Substitutions in an antibody Fv against glutathione S-transferase

The target was a glutathione S-transferase from Pseudomonadota: MLKIWGRANSSNVKKALWAAEELSIPYENIPAGGAHGIVDSPEYRAINPNSRVPAIEDDGFALWESNTIVRYLAAKYGKSTLHIEDATKRASAEKWMDWTTSSIAGPFRDVFWNTVRLAPDQQDHAAKAKGLEACGEMFAIADAALAAEPYLSGSDFGVGDIPLGCFAYAWFEMPIKRPDHPHLLAWYERLKARPAYQKAVMTPLT

The starting antibody was: VH: QVQLQESGPGLVKPSQTLSLTCTVSAYPITGSYHWNWIRQHPGKGLEWIGYISSAGTIWYNPSLKSRVTISRDTSKNQFSLKLSSVTAADTAVYYCARMVFVKDDESWGQGTTLTVSS VL: DIQMTQSPSSLSASVGDRVTITCRASQNVYNDVAWYQQKPGKVPKPLIYSDNKLYSGVPSRFSGSGSGTDFTLTISSLQPEDVATYFCHQIWVFPFTFGAGTKLELK

Predicted complex (target, then binder):
């Protein structure tokens, strides 16, 4: 039995949940982090010493790092779906996973916290403005790639689409002004049609 | 050429719940836009009430949050506004509108006058 | 909430006049201001977005300028069909808010 530890409103946890749903893996989601706590307990730190979510346990095998979790599940369970066998095509898809973590996650947190999560009198609107500009520039890179291919993974949906797809939901659904990214929007529309995305990613923004 | 049309009762008594429906033609409400309710008070400006997004995410004006509910029926391509415990201050022209807070398409309904009177 | 203060509240002008309407935000809204035209008995119609960009089909006599807290809508040469109430609208900070409007009449 696959166990996935983490609060469902975390973008990083959504990566693992969405991958599991796409692969039709039976799993138990165990709430952790934020208001759910437990990430500082000795029991949890034995699974993930960083006291952060997500973490998984798959028949006694513990793993953390959300992008690594997605690649692990795809490689083990998804040989006819998410996983990409050809090394060149796989690398071309997987760069989007690492790029999302290095280039999107930080600026996006500045937008999301200062729009949705923080109380109005605690919001930092200068940080929000910088985050919006950075996200807009980074999403333009993905938009350009999606003009040539329907997915970041190429002609078919794959692992490369999962990390940015988790941020795309909140990006398009927050009450913010967004640059015009028509190919990114069309890609987001394709993701919205997927039952796994609807279940794992399209949950209330909190 | 998306078209929006408000419908509702026209007259509501104080303390009751007003209920309005916006019927959308030529574009699915599950598309990539935000589906807004806006009202215009007599002799006053415009007030944004809230929206429901293409994914069903709802955002309310905090000043109305305790009394307002926005919902949708994707099978009828409609979205709706309910405002509870109405007073004379809620008398206004109510508009529905499709917005994308970037350049491009913004479409408004014709508006429907709602009067709160004993 | 961000207050959008428009001035003047009303004005009269002659055909051919240059008309200027101002809007002041209570805090920095960057360039996230739109302008709307509402003709008598009609629904609001968008004119300008992102401070200075025209919507499709809007006559070139309309222009927007400003940034931060001070914004201006200009009609370079007033036409009879421009009789309307004009609203500014900020979409920077939630909840999004409108100015009280400026009523423009022909002299």
């Amino acid at each position: 039995m696959l166990k996935i530890w983490g609060r469902a409103n975390s973008s990083n946890v959504k990566k693992a949940l969405w991958a599991a749903e796409e692969l039709s893996i039976p799993y138990e989601n165990i709430p952790a982090g934020g208001a759910h706590g437990i990430v500082d307990s000795p029991e949890y730190r034995a699974i993930n010493p960083n006291s952060r979510v997500p973490a998984i346990e798959d028949d006694g095998f513990a793993l953390w790092e959300s992008n690594t979790i997605v690649r692990y599940l795809a490689a083990k369970y998804g040989k006819s779906t998410l996983h990409i066998e050809d090394a060149t095509k796989r690398a071309s898809a997987e760069k989007w996973m690492d790029w999302t973590t290095s280039s999107i996650a930080g600026p996006f947190r500045d937008v999301f916290w200062n729009t949705v999560r923080l109380a109005p009198d605690q919001q930092d609107h200068a940080a929000k403005a910088k985050g919006l500009e950075a996200c807009g520039e980074m999403f333009a890179i993905a938009d350009a790639a999606l003009a040539a291919e329907p997915y970041l993974s190429g002609s078919d949906f794959g692992v490369g689409d999962i990390p940015l797809g988790c941020f795309a939901y909140a990006w398009f659904e927050m009450p913010i002004k967004r640059p015009d990214h028509p190919h990114l929007l069309a890609w987001y529309e394709r993701l919205k049609a997927r039952p796994a995305y609807q279940k794992a990613v399209m949950t209330p923004l909190t | 050429q998306v078209q929006l049309q408000e419908s509702g009762p026209g007259l509501v008594k104080p303390s009751q719940t007003l209920s309005l429906t916006c019927t959308v033609s030529a574009y699915p409400i599950t598309g990539s836009y935000h589906w807004n309710w806006i009202r215009q008070h007599p002799g006053k400006g415009l007030e944004w009430i809230g929206y429901i997004s293409s994914a069903g995410t709802i955002w309310y004006n905090p000043s109305l949050k305790s009394r307002v509910t926005i919902s949708r029926d994707t099978s009828k391509n409609q979205f709706s506004l309910k405002l509870s415990s109405v007073t004379a201050a809620d008398t206004a022209v109510y508009y529905c509108a499709r917005m994308v807070f970037v350049k491009d398409d913004e479409s408004w309904g014709q508006g429907t006058t709602l009067t709160v009177s004993s | 909430d961000i207050q959008m203060t428009q001035s003047p509240s009303s004005l009269s002008a002659s055909v051919g006049d240059r008309v200027t309407i101002t809007c002041r935000a209570s805090q920095n809204v960057y360039n996230d201001v739109a302008w709307y035209q509402q003709k008598p008995g009609k629904v609001p119609k968008p004119l300008i977005y992102s401070d200075n960009k025209l919507y499709s089909g809007v006559p070139s006599r309309f222009s927007g300028s400003g940034s931060g807290t001070d914004f201006t809508l200009t009609i370079s040469s007033l036409q009879p069909e421009d009789v309307a109430t004009y609203f500014c609208h900020q979409i920077w900070v939630f909840p999004f808010t409108f100015g009280a409007g400026t009523k423009l009449e022909l002299k």

The site was largely helical, with a loop from Met174 to Asp180. The heavy chain met target Glu173, Arg178, Glu189 and Lys192, the light chain covered Lys177 and the helix around Ala129, and both touched Pro175. Numbering is sequential along each chain. No assay was run: all structures and outcomes were computed predictions.

1. The first candidate carried heavy-chain V102A, shortening a valine that rested against target Arg178, Pro179 and Asp180. Predicted binding was essentially unchanged, and the valine stayed. Alanine touched target Lys177 instead, while light-chain Ile91 lost that contact, so the valine's particular packing seemed dispensable.

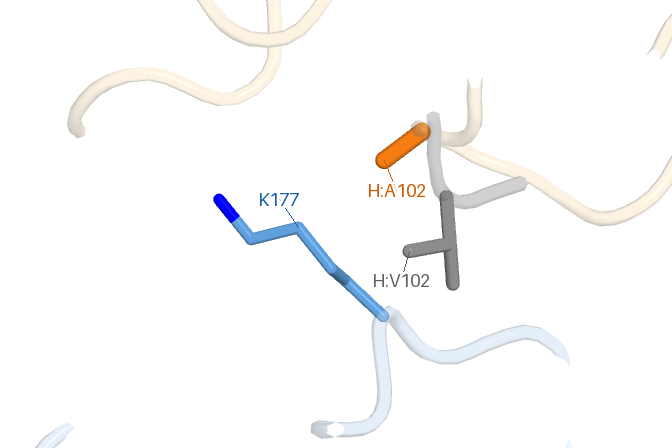
Heavy-chain V102A beside target Lys177, with the old binder overlaid on the new pose, the old side chain gray, the new orange and the target blue. The close-ups each come from a single predicted structure, whose polar contacts are dashed; the text follows the consensus of the predictions, so the two can differ.

2. Light-chain Y30S replaced a tyrosine lying against target Ala129. This candidate underperformed the starting design in silico by a wide margin. Serine made no lasting contact, and light-chain Ile91 and Trp92 lost their packing against target Lys177 and Lys128, respectively. The ring probably supported the surrounding interface.

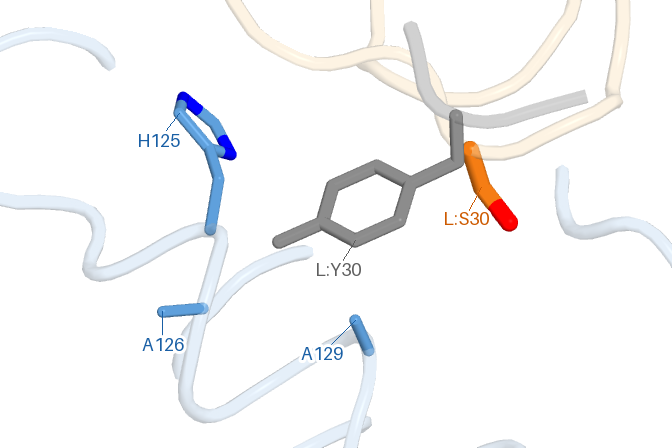
Light-chain Y30S with target His125, Ala126 and Ala129.

3. Light-chain D51A removed an aspartate that had no stable contact with the target. The result was predicted to bind more tightly and became the best design so far. Alanine made no stable contact either, so contacts did not explain the gain; removing the charge may have acted indirectly.

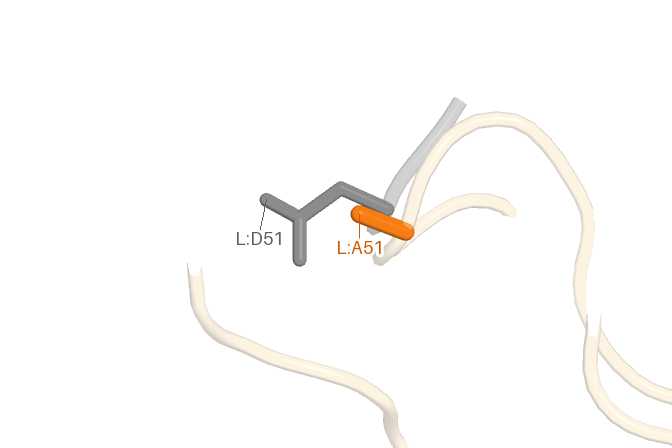
Light-chain D51A, with no target residue near enough to draw.

4. Heavy-chain G31K put lysine in place of a glycine with no steady target partner. Predicted binding was much weaker than for the best design so far. Lysine lay against target Glu189, and its backbone hydrogen-bonded to Lys192. Other hydrogen bonds formed, while heavy-chain Ser32 lost its bond to target Glu189. This exchange did not clearly account for so large a drop.

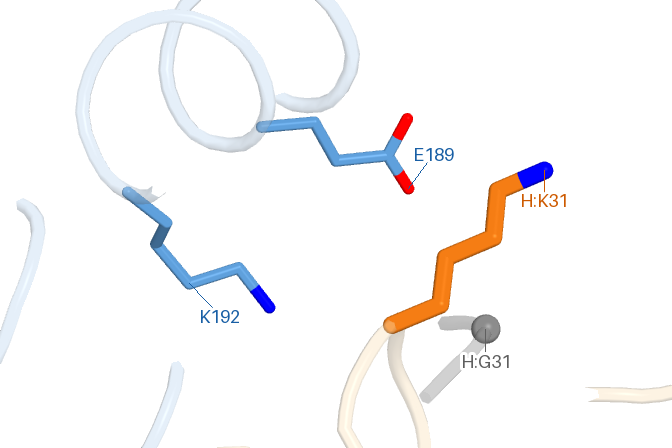
Heavy-chain G31K with target Glu189 and Lys192.

5. Next came heavy-chain W59N. The tryptophan had nestled against target Val116, Met174, Pro175 and Leu205 and hydrogen-bonded to the backbone of Glu173. The candidate underperformed severely in silico. It could not be placed reliably on the target, plausibly because a small polar side chain could not cover this hydrophobic patch.

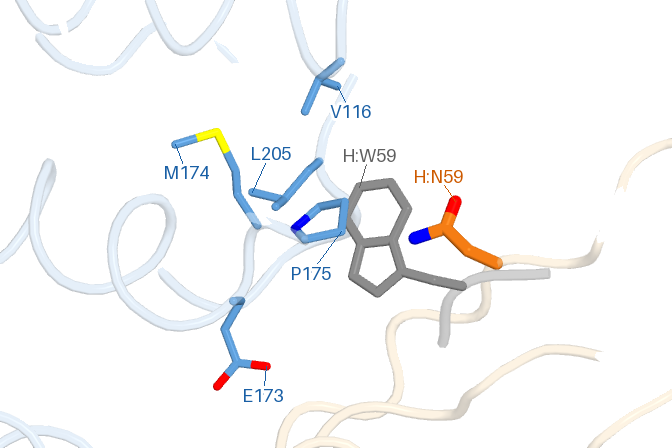
Heavy-chain W59N with target Val116, Glu173, Met174, Pro175 and Leu205.

6. Heavy-chain W59R replaced the same tryptophan, while light-chain A51D restored aspartate at a position without steady contacts. The pair was predicted to bind far more weakly. Arginine only grazed target Val116 and Leu205, and hydrogen bonds shifted, appearing at Glu173 and disappearing at Tyr169, Lys192 and His125. Losing the aromatic ring was a likely cause, though the aspartate probably contributed too.

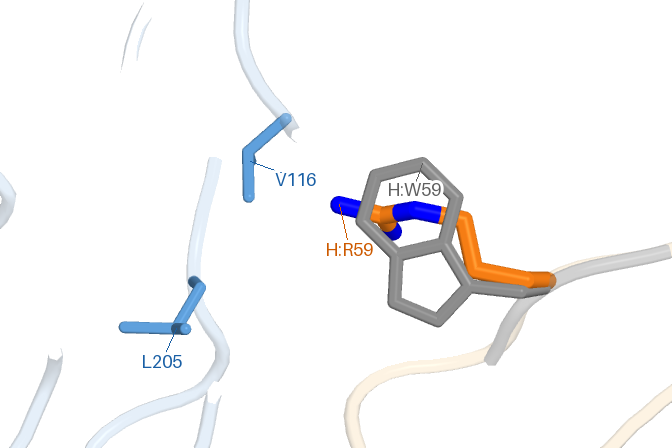
Heavy-chain W59R with target Val116 and Leu205, the old binder overlaid on the new pose.

7. Heavy-chain S32D and S53H changed two serines: the first had touched target Leu185 and hydrogen-bonded to Glu189, and the second had bonded to Glu173. In silico, this candidate greatly underperformed the best design so far. No dependable binding arrangement emerged. Aspartate may have repelled target Glu189, or histidine may have crowded Glu173, but their effects could not be separated.

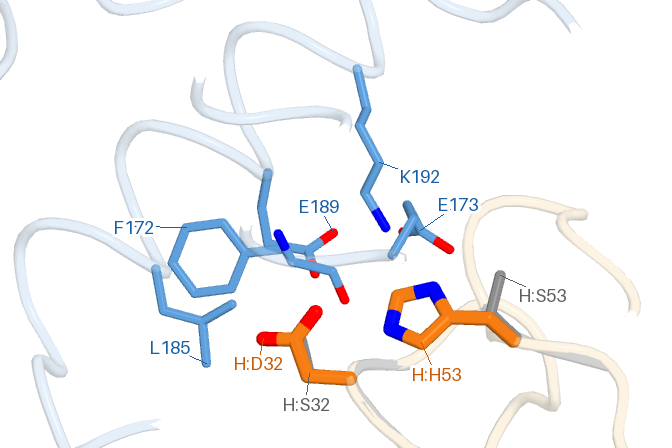
Heavy-chain S32D and S53H overlaid on the earlier pose, with target Phe172, Glu173, Leu185, Glu189 and Lys192.

8. Light-chain F94L exchanged a phenylalanine resting on target Pro175 for leucine. Predicted binding tightened, and the substitution was carried forward. Leucine kept the proline contact, and light-chain Asn31 gained a hydrogen bond to target Lys177. A smaller hydrophobic side chain may have let the light chain settle more comfortably.

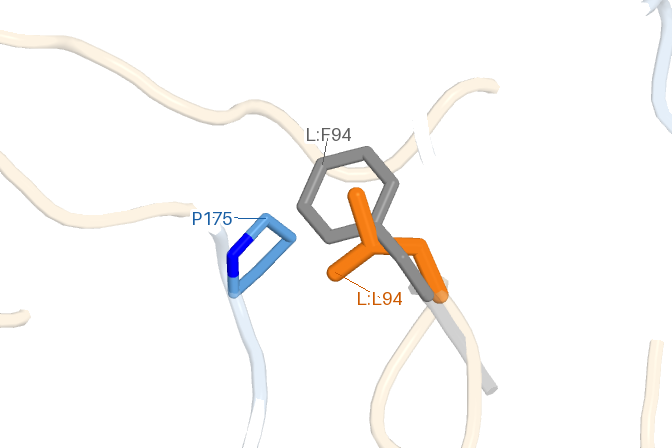
Light-chain F94L with target Pro175.

9. Heavy-chain G31K returned alongside heavy-chain A55G. The glycine had lacked a steady partner, while the alanine had touched target Glu173. This candidate outperformed the best design so far in silico, and both substitutions were kept. Lysine again met target Glu189 and Lys192, and the new glycine's backbone hydrogen-bonded to Glu173. Heavy-chain Thr30 and Tyr51 gained bonds to target Lys192 and the Met174 backbone, respectively. Glycine's flexibility may have eased the fit enough to accommodate the previously unfavorable lysine, but A55G was never tried alone, and light-chain Leu94 was now present too.

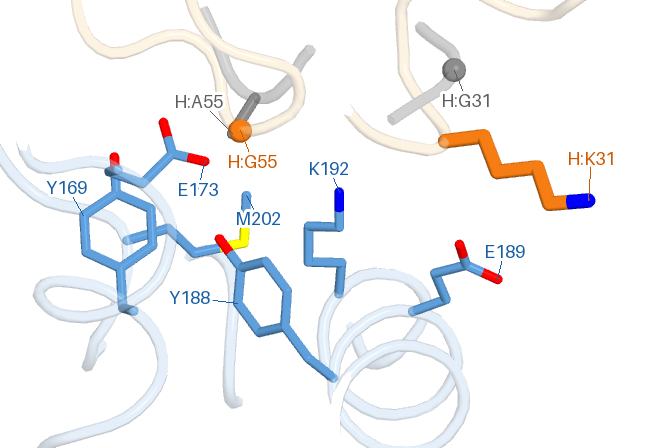
Heavy-chain A55G and G31K with target residues including Tyr169, Glu173, Glu189 and Lys192.

10. Heavy-chain S32V replaced a serine that now only brushed target Leu185 and Glu189, and light-chain V33L changed a valine without lasting target contact. The candidate performed about equally in silico and was not kept. The new valine reached target Phe172, Leu185 and Tyr188, its backbone bonding to Glu189, while the leucine found no partner. Light-chain Trp92 lost its hydrogen bond to target His125, perhaps offsetting the added packing.

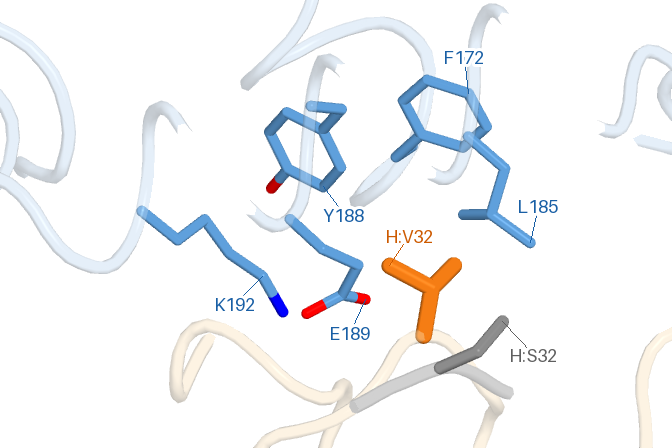
Heavy-chain S32V with target Phe172, Leu185, Tyr188, Glu189 and Lys192.

11. Heavy-chain S53T added a methyl group to a serine that touched and hydrogen-bonded to target Glu173. Predicted binding held level, so serine remained. Threonine preserved both interactions, although heavy-chain Tyr51 lost its bond to the target's Met174 backbone. The shared hydroxyl was probably what mattered.

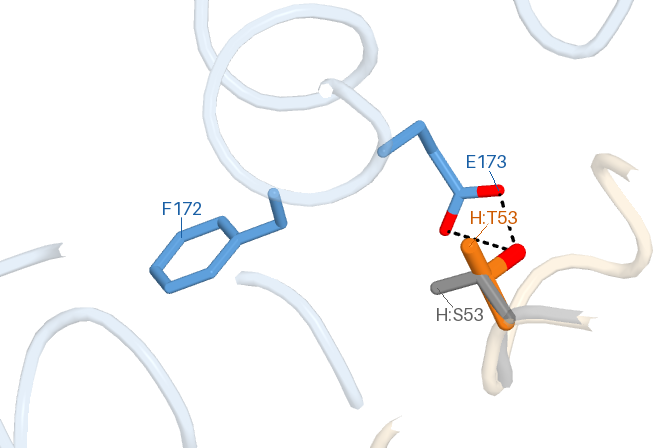
Heavy-chain S53T with target Phe172 and Glu173.

12. Heavy-chain G56A and light-chain S50F altered a glycine whose backbone hydrogen-bonded to target Glu173 and a serine bonded to target Lys177. Much weaker binding was predicted. Alanine scarcely reached the glutamate, and phenylalanine merely leaned on the lysine. Heavy-chain His34, Tyr51 and Thr57 also lost hydrogen bonds, though His34 found another. Added bulk at either position could have disturbed these polar contacts.

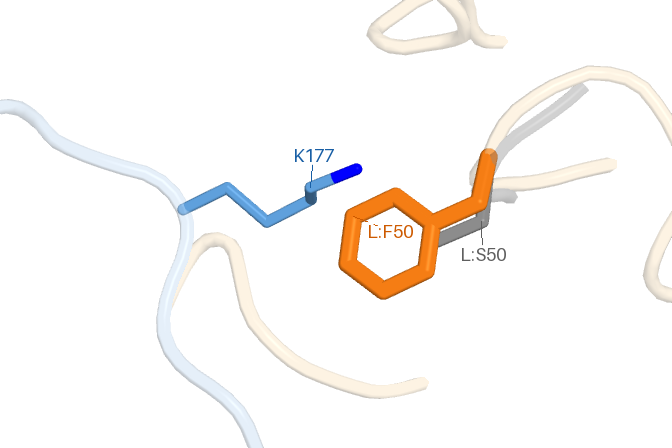
Light-chain S50F with target Lys177.

13. Heavy-chain H34V and light-chain Y30L replaced a histidine hydrogen-bonded to target Arg178 and the tyrosine on target Ala129. The pair underperformed in silico. Leucine retained the Ala129 contact, but valine made no steady one, and losses elsewhere included the salt bridge from heavy-chain Lys103 to target Asp180. Valine's inability to replace the histidine's bond was a plausible cause, although leucine may have shared the blame.

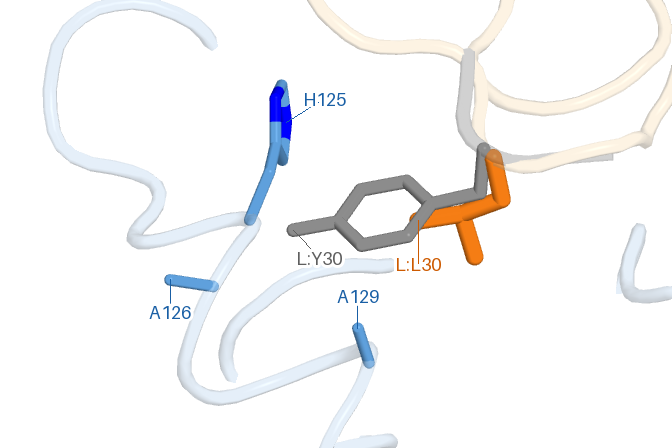
Light-chain Y30L with target His125, Ala126 and Ala129.

14. Heavy-chain S53D and light-chain N31R changed residues hydrogen-bonded to target Glu173 and Lys177, respectively. This candidate was predicted to bind more weakly than the best design so far. Aspartate brought its negative charge close to the glutamate, arginine had no stable partner, and surrounding hydrogen bonds rearranged. Repulsion between like charges may have acted at either position.

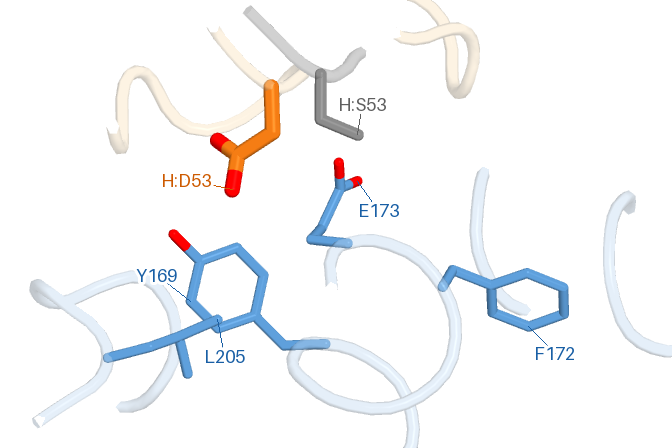
Heavy-chain S53D with target Tyr169, Phe172, Glu173 and Leu205.

The overall best was candidate 9, which carried light-chain D51A and F94L with heavy-chain G31K and A55G. Its interface was modelled with confidence, and it was predicted to bind far more tightly than the start.

Its sequence was: VH: QVQLQESGPGLVKPSQTLSLTCTVSAYPITKSYHWNWIRQHPGKGLEWIGYISSGGTIWYNPSLKSRVTISRDTSKNQFSLKLSSVTAADTAVYYCARMVFVKDDESWGQGTTLTVSS VL: DIQMTQSPSSLSASVGDRVTITCRASQNVYNDVAWYQQKPGKVPKPLIYSANKLYSGVPSRFSGSGSGTDFTLTISSLQPEDVATYFCHQIWVLPFTFGAGTKLELK

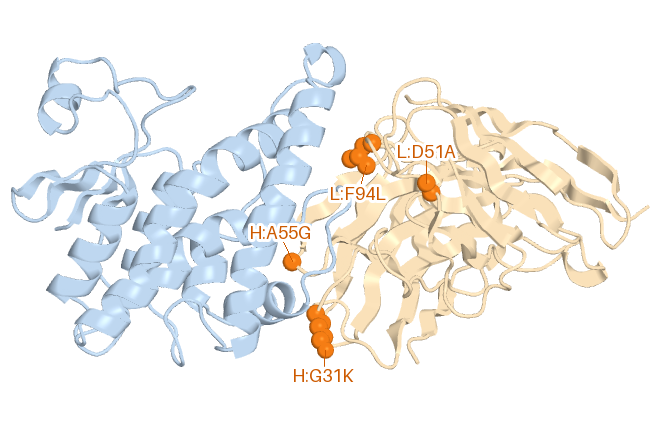
The final complex, with the target pale blue, the antibody pale orange and the changed side chains as orange spheres.

The predictions favored hydrophobic cover around target Pro175, with tryptophan at heavy-chain 59 and leucine rather than phenylalanine at light-chain 94. Around target Glu173, they favored compact hydrogen-bonding residues: serine or threonine at heavy-chain 53 and, judging from paired substitutions, glycines at 55 and 56. Lysine at heavy-chain 31 was favored only in combination.

The best design also held the target helix with light-chain Tyr30 and Trp92, met target Arg178 with heavy-chain His34, and offered target Lys177 polar partners in light-chain Asn31, Asp32 and Ser50. Outside the contacts, alanine was preferred to aspartate at light-chain 51. The predictions argued against trading heavy-chain Trp59 or light-chain Tyr30 for polar, nonaromatic residues and, less certainly, against placing like charges or extra bulk beside target Glu173, Lys177 and their hydrogen-bonding partners.